Interviewer: A tyrosine sits in a loop of the target, phosphoglycolate phosphatase from Lutibacter. How does an 88-residue minibinder meet it?

The target sequence is: MSILNSYNNVIWDWNGTLLNDVQLCIEIVNDFLKIQNKTTLTIDSYKNAFDFPIIEYYKSVGLEFDEASFEELTHKFIYKYNSNVMKQPLHNHVLKVLDYCKTNNKTQYILTAANEKDVLKFINKFNITPYFKHITGLTNYRAESKTAIGIELMKQQQISTNSTVLIGDTTHDFEVAEQLNIDCILIANGHQNKERLERKSSKNTIVVSSLKELLYVQ

The starting binder is: QLPEELEERLDELFRILMFLGYMAGFSEAEQQKLAAKARAMIKDFEEDYEASDDDDDDEDDARLDELQKKFQSLFRKMMKEMKKSDDD

Predicted structure:
């Protein structure tokens, strides 16, 4: 019996949850570390160190910067990320989970802080657009926060809070779910490891190791 | 009222600022405050553009550069305020 069995609505986060951008993020930070002649990260050391706020994470892995150079590093990160994100794959088992939800009459949505136009291009590239009833992201500087557009999504789509789950990969996704008054499942194969997710979430939040576990865990 | 290309550049500046706040660990409340202050600065930019009857692209670039400097100042100010609160 799937842990999704009790939910009629599934709201998916994008970055780190459906889109596997973890390796790209590691490569960018390793470029910064190499320029400073510092030890680079493996995927395991990245997941063990990655935490919020990101400025403290950068310090913990040995990056050196002041306030001005933190801004410069962040601009470089954004440029490299945006230049390469459209080349990144979906996480393993995404198609299986999306198909499971469709076959079992669960309505699926995307809620993301990413640019909505960019996400639409990405899901068209992967031919997964038909799985989603609605895709909601940020559209322009007049748009509200992820929480605000999430509230709008639930209202306009008439989504019940009682049978809805938000699936994400960070403690921020847990905070959004709390503000939407819906359940949260966190996937520990994105940017944060299982220990950090369990420490920061409530006892009513389920943490699983990968998308595969959504299909087979009771 | 703004040309589409100018609105897209404003949106890019805003998104970068919001990402900086996220990366620096701003709380949800701090992110909302950052967004509100940034939107006020964009509103001032829009009013200044409308008051100027000059559609020169070089002047648009200079206005955007000035806005970006204001965004940097805003971020740095809020970073200092957040860091003091967290250290206490």
């Amino acid at each position: 019996m799937s842990i999704l069995n009790s939910y009629n609505n599934v709201i998916w986060d994008w970055n780190g949850t459906l889109l596997n951008d973890v390796q790209l993020c590691i490569e960018i930070v390793n470029d910064f570390l190499k320029i400073q002649n510092k030890t680079t990260l493996t995927i395991d050391s990245y997941k063990n160190a990655f935490d919020f706020p990101i400025i403290e994470y950068y310090k913990s892995v040995g990056l050196e910067f002041d306030e001005a150079s933190f801004e410069e590093l962040t601009h470089k990160f954004i440029y490299k990320y945006n230049s390469n994100v459209m080349k990144q794959p979906l996480h393993n088992h995404v198609l299986k989970v999306l198909d499971y939800c469709k076959t079992n009459n669960k309505t699926q949505y995307i809620l993301t802080a990413a640019n909505e136009k960019d996400v639409l291009k990405f899901i068209n590239k992967f031919n997964i657009t038909p799985y989603f009833k609605h895709i909601t992201g940020l559209t322009n500087y007049r748009a509200e926060s992820k929480t605000a557009i999430g509230i709008e999504l639930m209202k306009q789509q008439q989504i019940s809070t009682n049978s809805t789950v938000l699936i994400g990969d960070t403690t921020h996704d847990f905070e959004v779910a709390e503000q939407l008054n819906i359940d949260c499942i966190l996937i520990a194969n994105g940017h944060q490891n299982k220990e950090r997710l369990e420490r920061k979430s409530s006892k009513n939040t389920i943490v699983v190791s990968s998308l595969k576990e959504l299909l087979y865990v009771q | 009222q703004l040309p589409e290309e100018l609105e897209e550049r404003l949106d890019e500046l805003f998104r970068i600022l919001m990402f900086l706040g996220y990366m620096a660990g701003f709380s949800e409340a701090e992110q909302q405050k950052l967004a509100a202050k940034a939107r006020a600065m964009i509103k001032d930019f829009e009013e200044d553009y409308e008051a100027s009857d000059d559609d020169d692209d070089d002047e648009d670039d200079a206005r955007l550069d000035e806005l970006q400097k204001k965004f940097q100042s805003l971020f740095r100010k809020m970073m200092k305020e957040m860091k003091k609160s967290d250290d206490d």

Designer: Binder helices 1 and 2 surround that residue, Tyr141, while helices 1 and 3 meet a helical patch around target Phe70, Thr74 and Ile78. Every structure and outcome here is a computed prediction, with no laboratory measurement behind it.

Interviewer: The first round mutates the binder with I42L and K84E. Ile42 in helix 2 rests on target Tyr141, and Lys84 in helix 3 has no stable partner. What happens?

Designer: Predicted binding is about the same, so the start remains the running best. Leu42 keeps the contact, suggesting that either aliphatic shape fits.

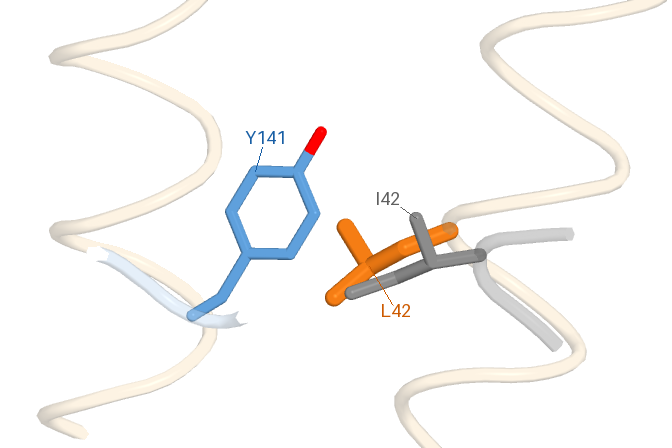
I42L beside target Tyr141, with the old side chain gray, the new one orange and target residues blue. The close-ups each come from a single predicted structure, whose polar contacts are dashed; the description keeps to bonds found in a majority of the models.

Interviewer: What about L20I, where the helix 1 leucine touches target Thr74?

Designer: It is predicted to leave binding much as it is. Ile20 reaches target His75 as well as Thr74, apparently to little benefit.

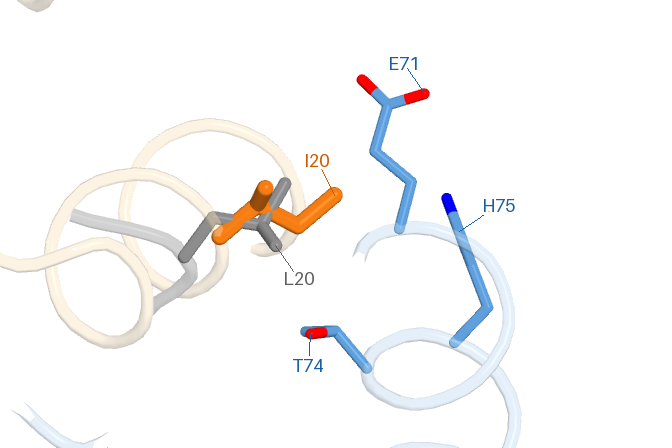
L20I with target Glu71, Thr74 and His75.

Interviewer: And A24I with Q72N? Ala24 in helix 1 lies against target Phe70, and Gln72 in helix 3 grazes target Glu71.

Designer: The pair is predicted to impair binding. The binder can no longer be placed reliably. Crowding at position 24 is plausible, though the mutations are not separated.

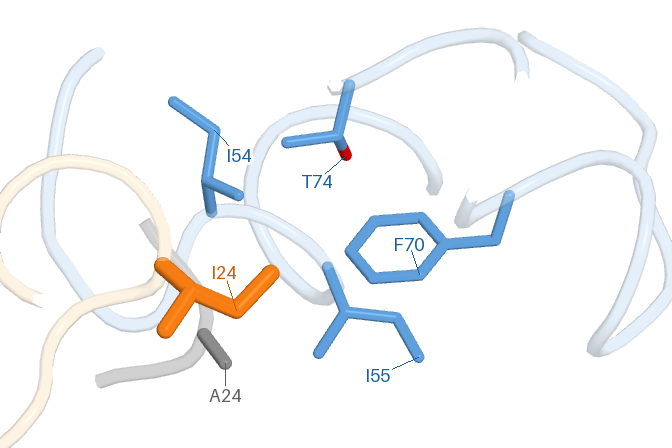
A24I with target Ile54, Ile55, Phe70 and Thr74.

Interviewer: E46H replaces a helix 2 glutamate that hydrogen-bonds to target Tyr141 and forms a salt bridge with target Arg142.

Designer: This is predicted to improve binding and becomes the running best. His46 hydrogen-bonds to both residues, and binder Glu7 gains a hydrogen bond to Tyr141. Perhaps a largely neutral, polar ring suits a spot where the binder already has other acids.

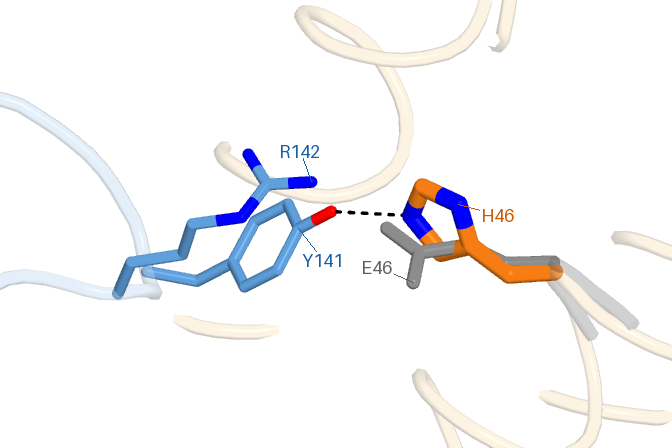
E46H with target Tyr141 and Arg142.

Interviewer: H46F replaces that histidine, together with M23E in helix 1. Met23 makes backbone hydrogen bonds with target Ile54 and Ile55 and nestles among target Ile54, Tyr58, Phe70 and Thr74.

Designer: These are predicted to impair binding severely, and no reliable arrangement emerges. Burying a charge among hydrophobic groups could be responsible, as could losing the histidine's hydrogen bonds.

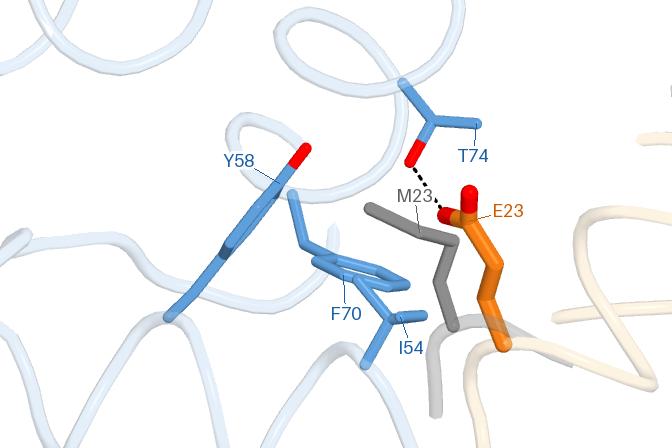
M23E with target Ile54, Tyr58, Phe70 and Thr74.

Interviewer: How do F19V and R76N fare? Phe19 in helix 1 covers target Thr74, Phe77 and Ile78. Arg76 in helix 3 touches target Glu67 and pairs with the charge of target Glu71.

Designer: They are predicted to impair binding. Val19 retains only Ile78, and Asn76 merely brushes Glu67. Both side chains seem too short, but their shares of the loss are unknown.

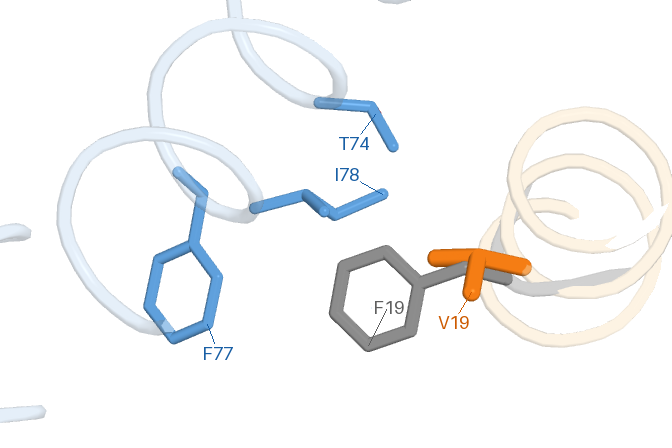
F19V with target Thr74, Phe77 and Ile78.

Interviewer: Next come D11A and E30R. Asp11 in helix 1 touches target Asn140 and hydrogen-bonds to the backbone of target Tyr141. Glu30 in helix 2 has no lasting contact.

Designer: The pair is predicted to improve binding, and both join the running best. Ala11 lies against Asn140 and Tyr141, while Arg30 stays free. Binder Met18 and Gln32 gain contacts with target Ala143, and binder Glu28 with target Ser145, although binder Arg39 and His46 each lose a hydrogen bond. A small, uncharged residue may seat the loop better, but neither mutation is tested alone.

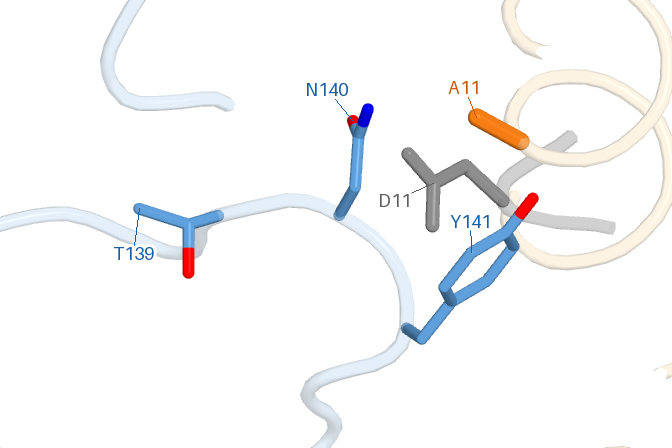
D11A with target Thr139, Asn140 and Tyr141.

Interviewer: What does K83R do to helix 3, where Lys83 forms a salt bridge with target Glu67?

Designer: Predicted binding holds level, and lysine stays. Arg83 only skims Glu67, so that bridge may contribute little.

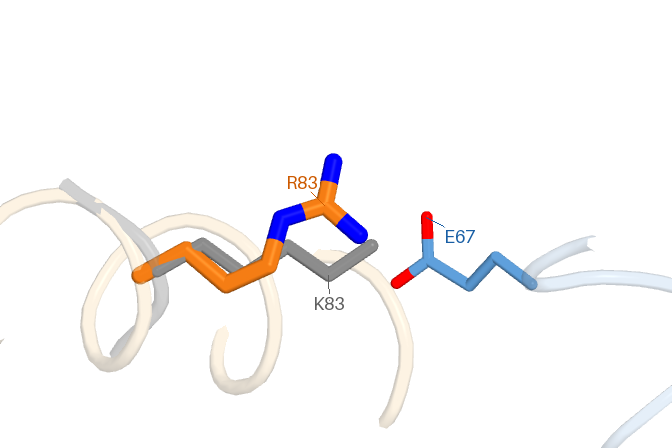
K83R with target Glu67.

Interviewer: And E28R? Glu28 in helix 2 touches and hydrogen-bonds to target Ser145.

Designer: No real change in binding is predicted. Arg28 just reaches target Ile151 and Gln179. Gains elsewhere, including a salt bridge from binder Glu8 to target Lys117, may offset lost packing on target Tyr141 and Ala143.

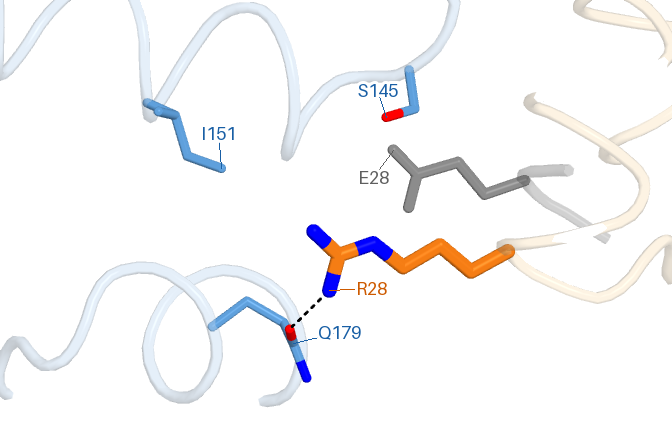
E28R with target Ser145, Ile151 and Gln179.

Interviewer: A24L comes with F75N. Ala24 touches target Phe70, and Phe75 in helix 3 leans on target Glu71.

Designer: This round is predicted to impair binding greatly. Leu24 still meets Phe70, but Asn75 loses its hold and the binder shifts, giving up contacts with target Phe52 and Ala143. Either added bulk or the missing ring could be the cause.

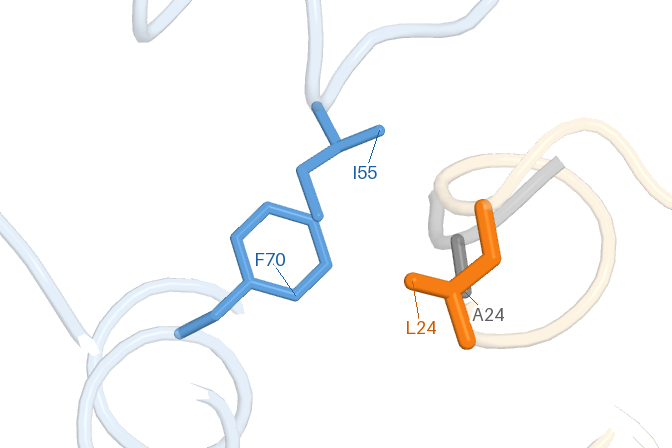
A24L with target Ile55 and Phe70.

Interviewer: What of E7K and F14W in helix 1? Glu7 touches and hydrogen-bonds to target Tyr141, and Phe14 rests on target Tyr141 and Arg142.

Designer: Together they are predicted to impair binding. Lys7 disengages, while Trp14 meets target Asn140 and Tyr141 and hydrogen-bonds to the backbone of target Ala143. Losing the acid may outweigh that bond, or the larger ring may disturb the fit.

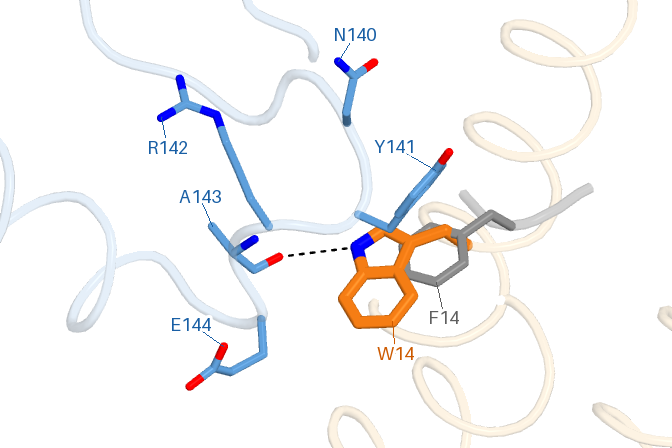
F14W with the target loop from Asn140 to Glu144.

Interviewer: And A24L alone, replacing the alanine against target Phe70?

Designer: By itself it is predicted to impair binding greatly. The binder shifts, Leu24 meets target Ile54, and binder Phe19 leaves target Thr74. Position 24 probably lacks room for a large side chain, which also fits the isoleucine round.

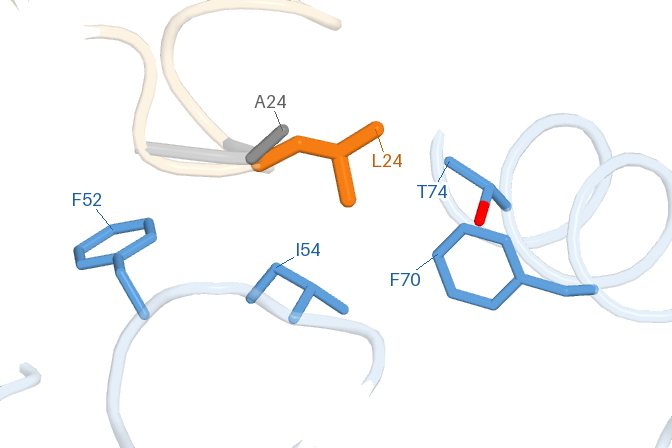
A24L with target Phe52, Ile54, Phe70 and Thr74, the old binder overlaid on the new pose.

Interviewer: L10F and L20Y change two helix 1 leucines. Leu10 touches target Tyr141, and Leu20 touches target Glu71 and Thr74.

Designer: The combination is predicted to impair binding sharply. Both rings keep those partners and Tyr20 adds target Ile78, while binder Ala24 loses target Phe70. The contacts do not explain so large a drop.

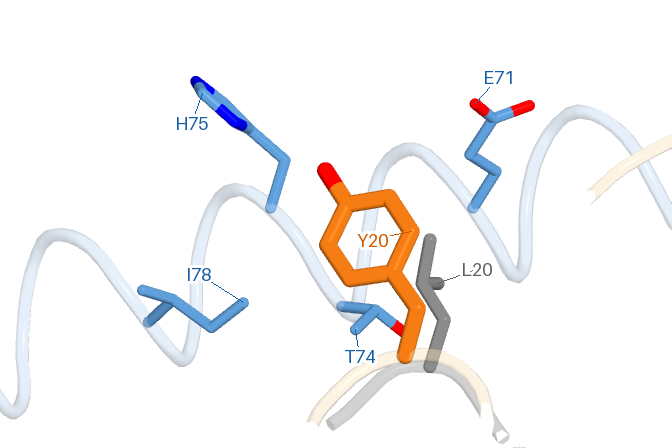
L20Y with target Glu71, Thr74, His75 and Ile78.

Interviewer: How about E8D with M23S? Glu8 in helix 1 grazes target Lys117. Met23 now sits against target Ile54, Tyr58 and Phe70, with a backbone hydrogen bond to target Ile55.

Designer: They are predicted to improve binding and enter the running best. Asp8 forms a salt bridge with Lys117. Ser23 gives up Tyr58 but still touches Ile54 and Phe70, and its backbone bonds to both Ile54 and Ile55. The gain could come from the charge pair, a closer backbone fit, or both.

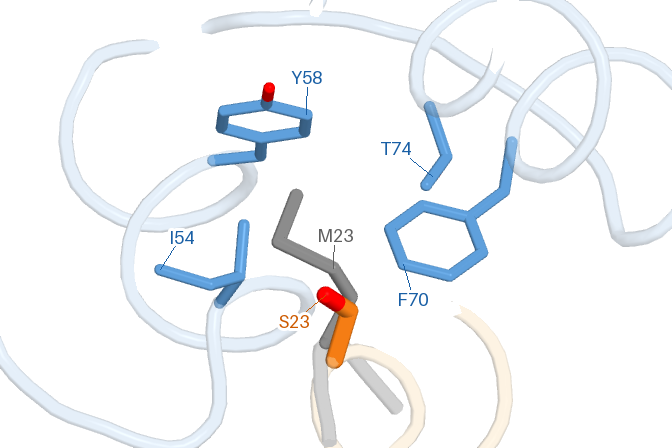
M23S with target Ile54, Tyr58, Phe70 and Thr74.

Interviewer: In helix 3, E66K accompanies K83R. Glu66 has no regular partner, and Lys83 pairs with target Glu67.

Designer: Binding is predicted to stay about the same. Neither new residue holds the target, again suggesting a dispensable bridge.

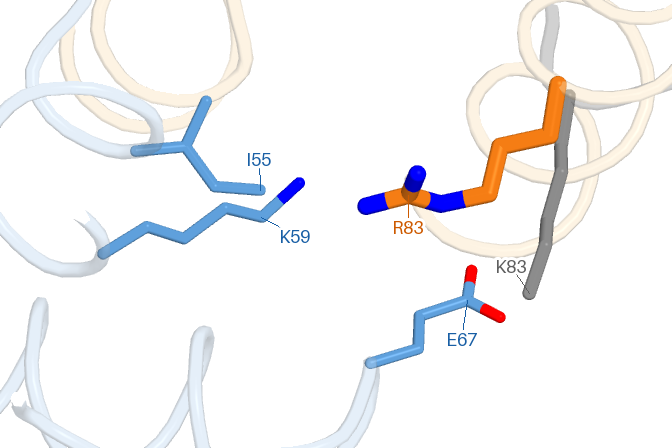
K83R with target Ile55, Lys59 and Glu67.

Interviewer: What follows from L10Y and A11M? Both old residues touch target Tyr141, and Ala11 also meets target Asn140.

Designer: These mutations are predicted to impair binding. Met11 keeps its partners, but binder Tyr10 and Glu7 both lose Tyr141. Extra bulk at either position may disrupt the cradle around that ring.

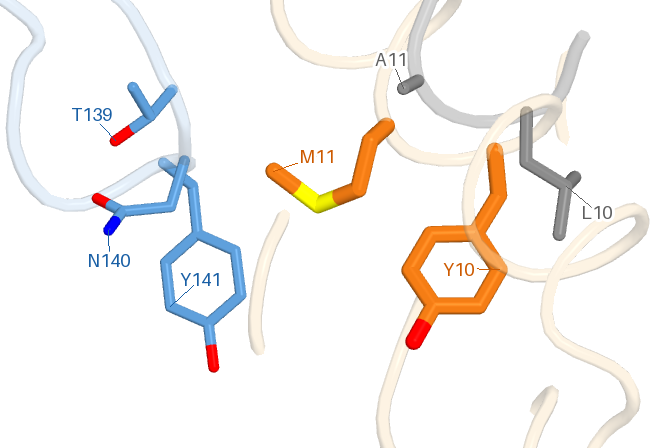
A11M and L10Y with target Thr139, Asn140 and Tyr141.

Interviewer: And E7D with Q31L? Glu7 touches and hydrogen-bonds to target Tyr141, while Gln31 in helix 2 makes no persistent contact.

Designer: Predicted binding hardly moves. Asp7 keeps both interactions and adds a backbone hydrogen bond, so either acid seems to serve. Leu31 stays off the target.

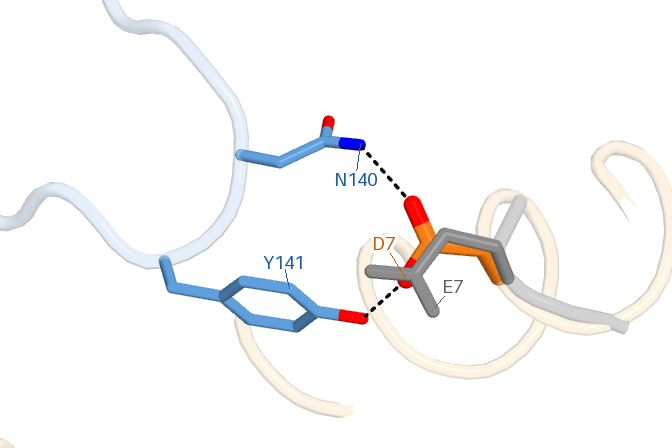
E7D with target Asn140 and Tyr141.

Interviewer: What does Q31L do alone, at that unengaged glutamine?

Designer: It leaves predicted binding essentially unchanged and is not kept. Leu31 finds no partner, and binder Tyr22 regains target Phe52 without evident benefit.

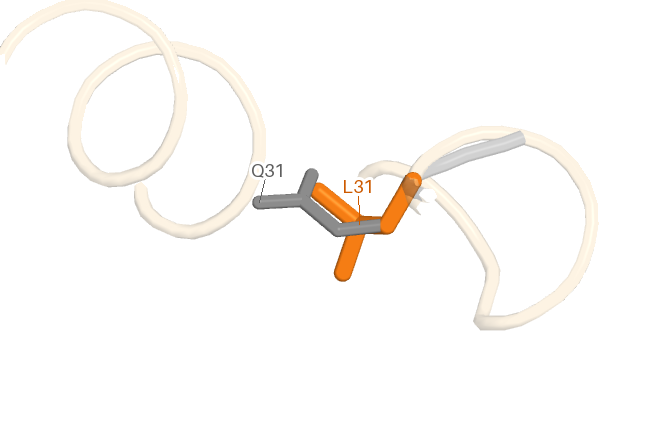
Q31L, with no target residue close enough to be drawn.

Interviewer: Which design is best overall?

Designer: The one carrying E8D, D11A, M23S, E30R and E46H. Together they are predicted to improve binding greatly over the start, with a confidently modelled interface.

Its sequence is: QLPEELEDRLAELFRILMFLGYSAGFSEARQQKLAAKARAMIKDFHEDYEASDDDDDDEDDARLDELQKKFQSLFRKMMKEMKKSDDD

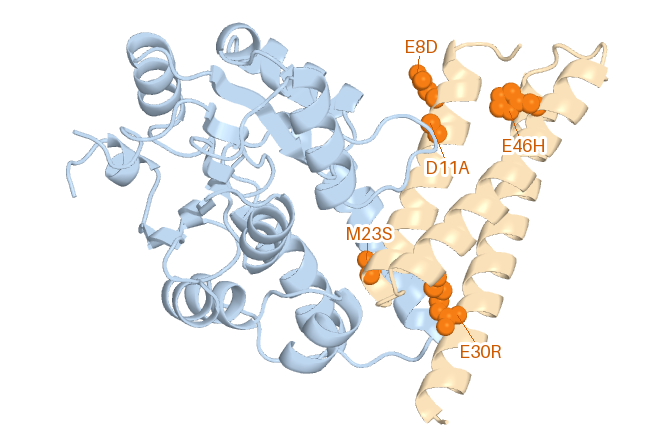
The final complex, target pale blue and binder pale orange, with side chains that differ from the start as orange spheres.

Interviewer: So what does this target want from a binder?

Designer: The predictions favor a snug cradle for target Tyr141, built from an acid at binder position 7, Leu10, a small Ala11, Phe14, and isoleucine or leucine at 42. Binder Gln32 and Arg39 hydrogen-bond to the loop's backbone. Histidine is favored over glutamate at binder position 46, although it is not among the final contacts.

On the target's helical patch, they favor the binder's aromatic Phe19, aliphatic residues at 16 and 20, an uncharged residue such as serine at 23 with its backbone bonded to the target, and alanine at 24. At the edges, binder Glu4 and Asp8 pair with target Lys117, and binder Arg76 with target Glu71.

The clearest thing to avoid is bulk at binder position 24. With less certainty, because the mutations come in pairs, the predictions also disfavor aromatic rings at 10 and 20, lysine at 7, glutamate at 23, and shorter side chains at 19 and 76.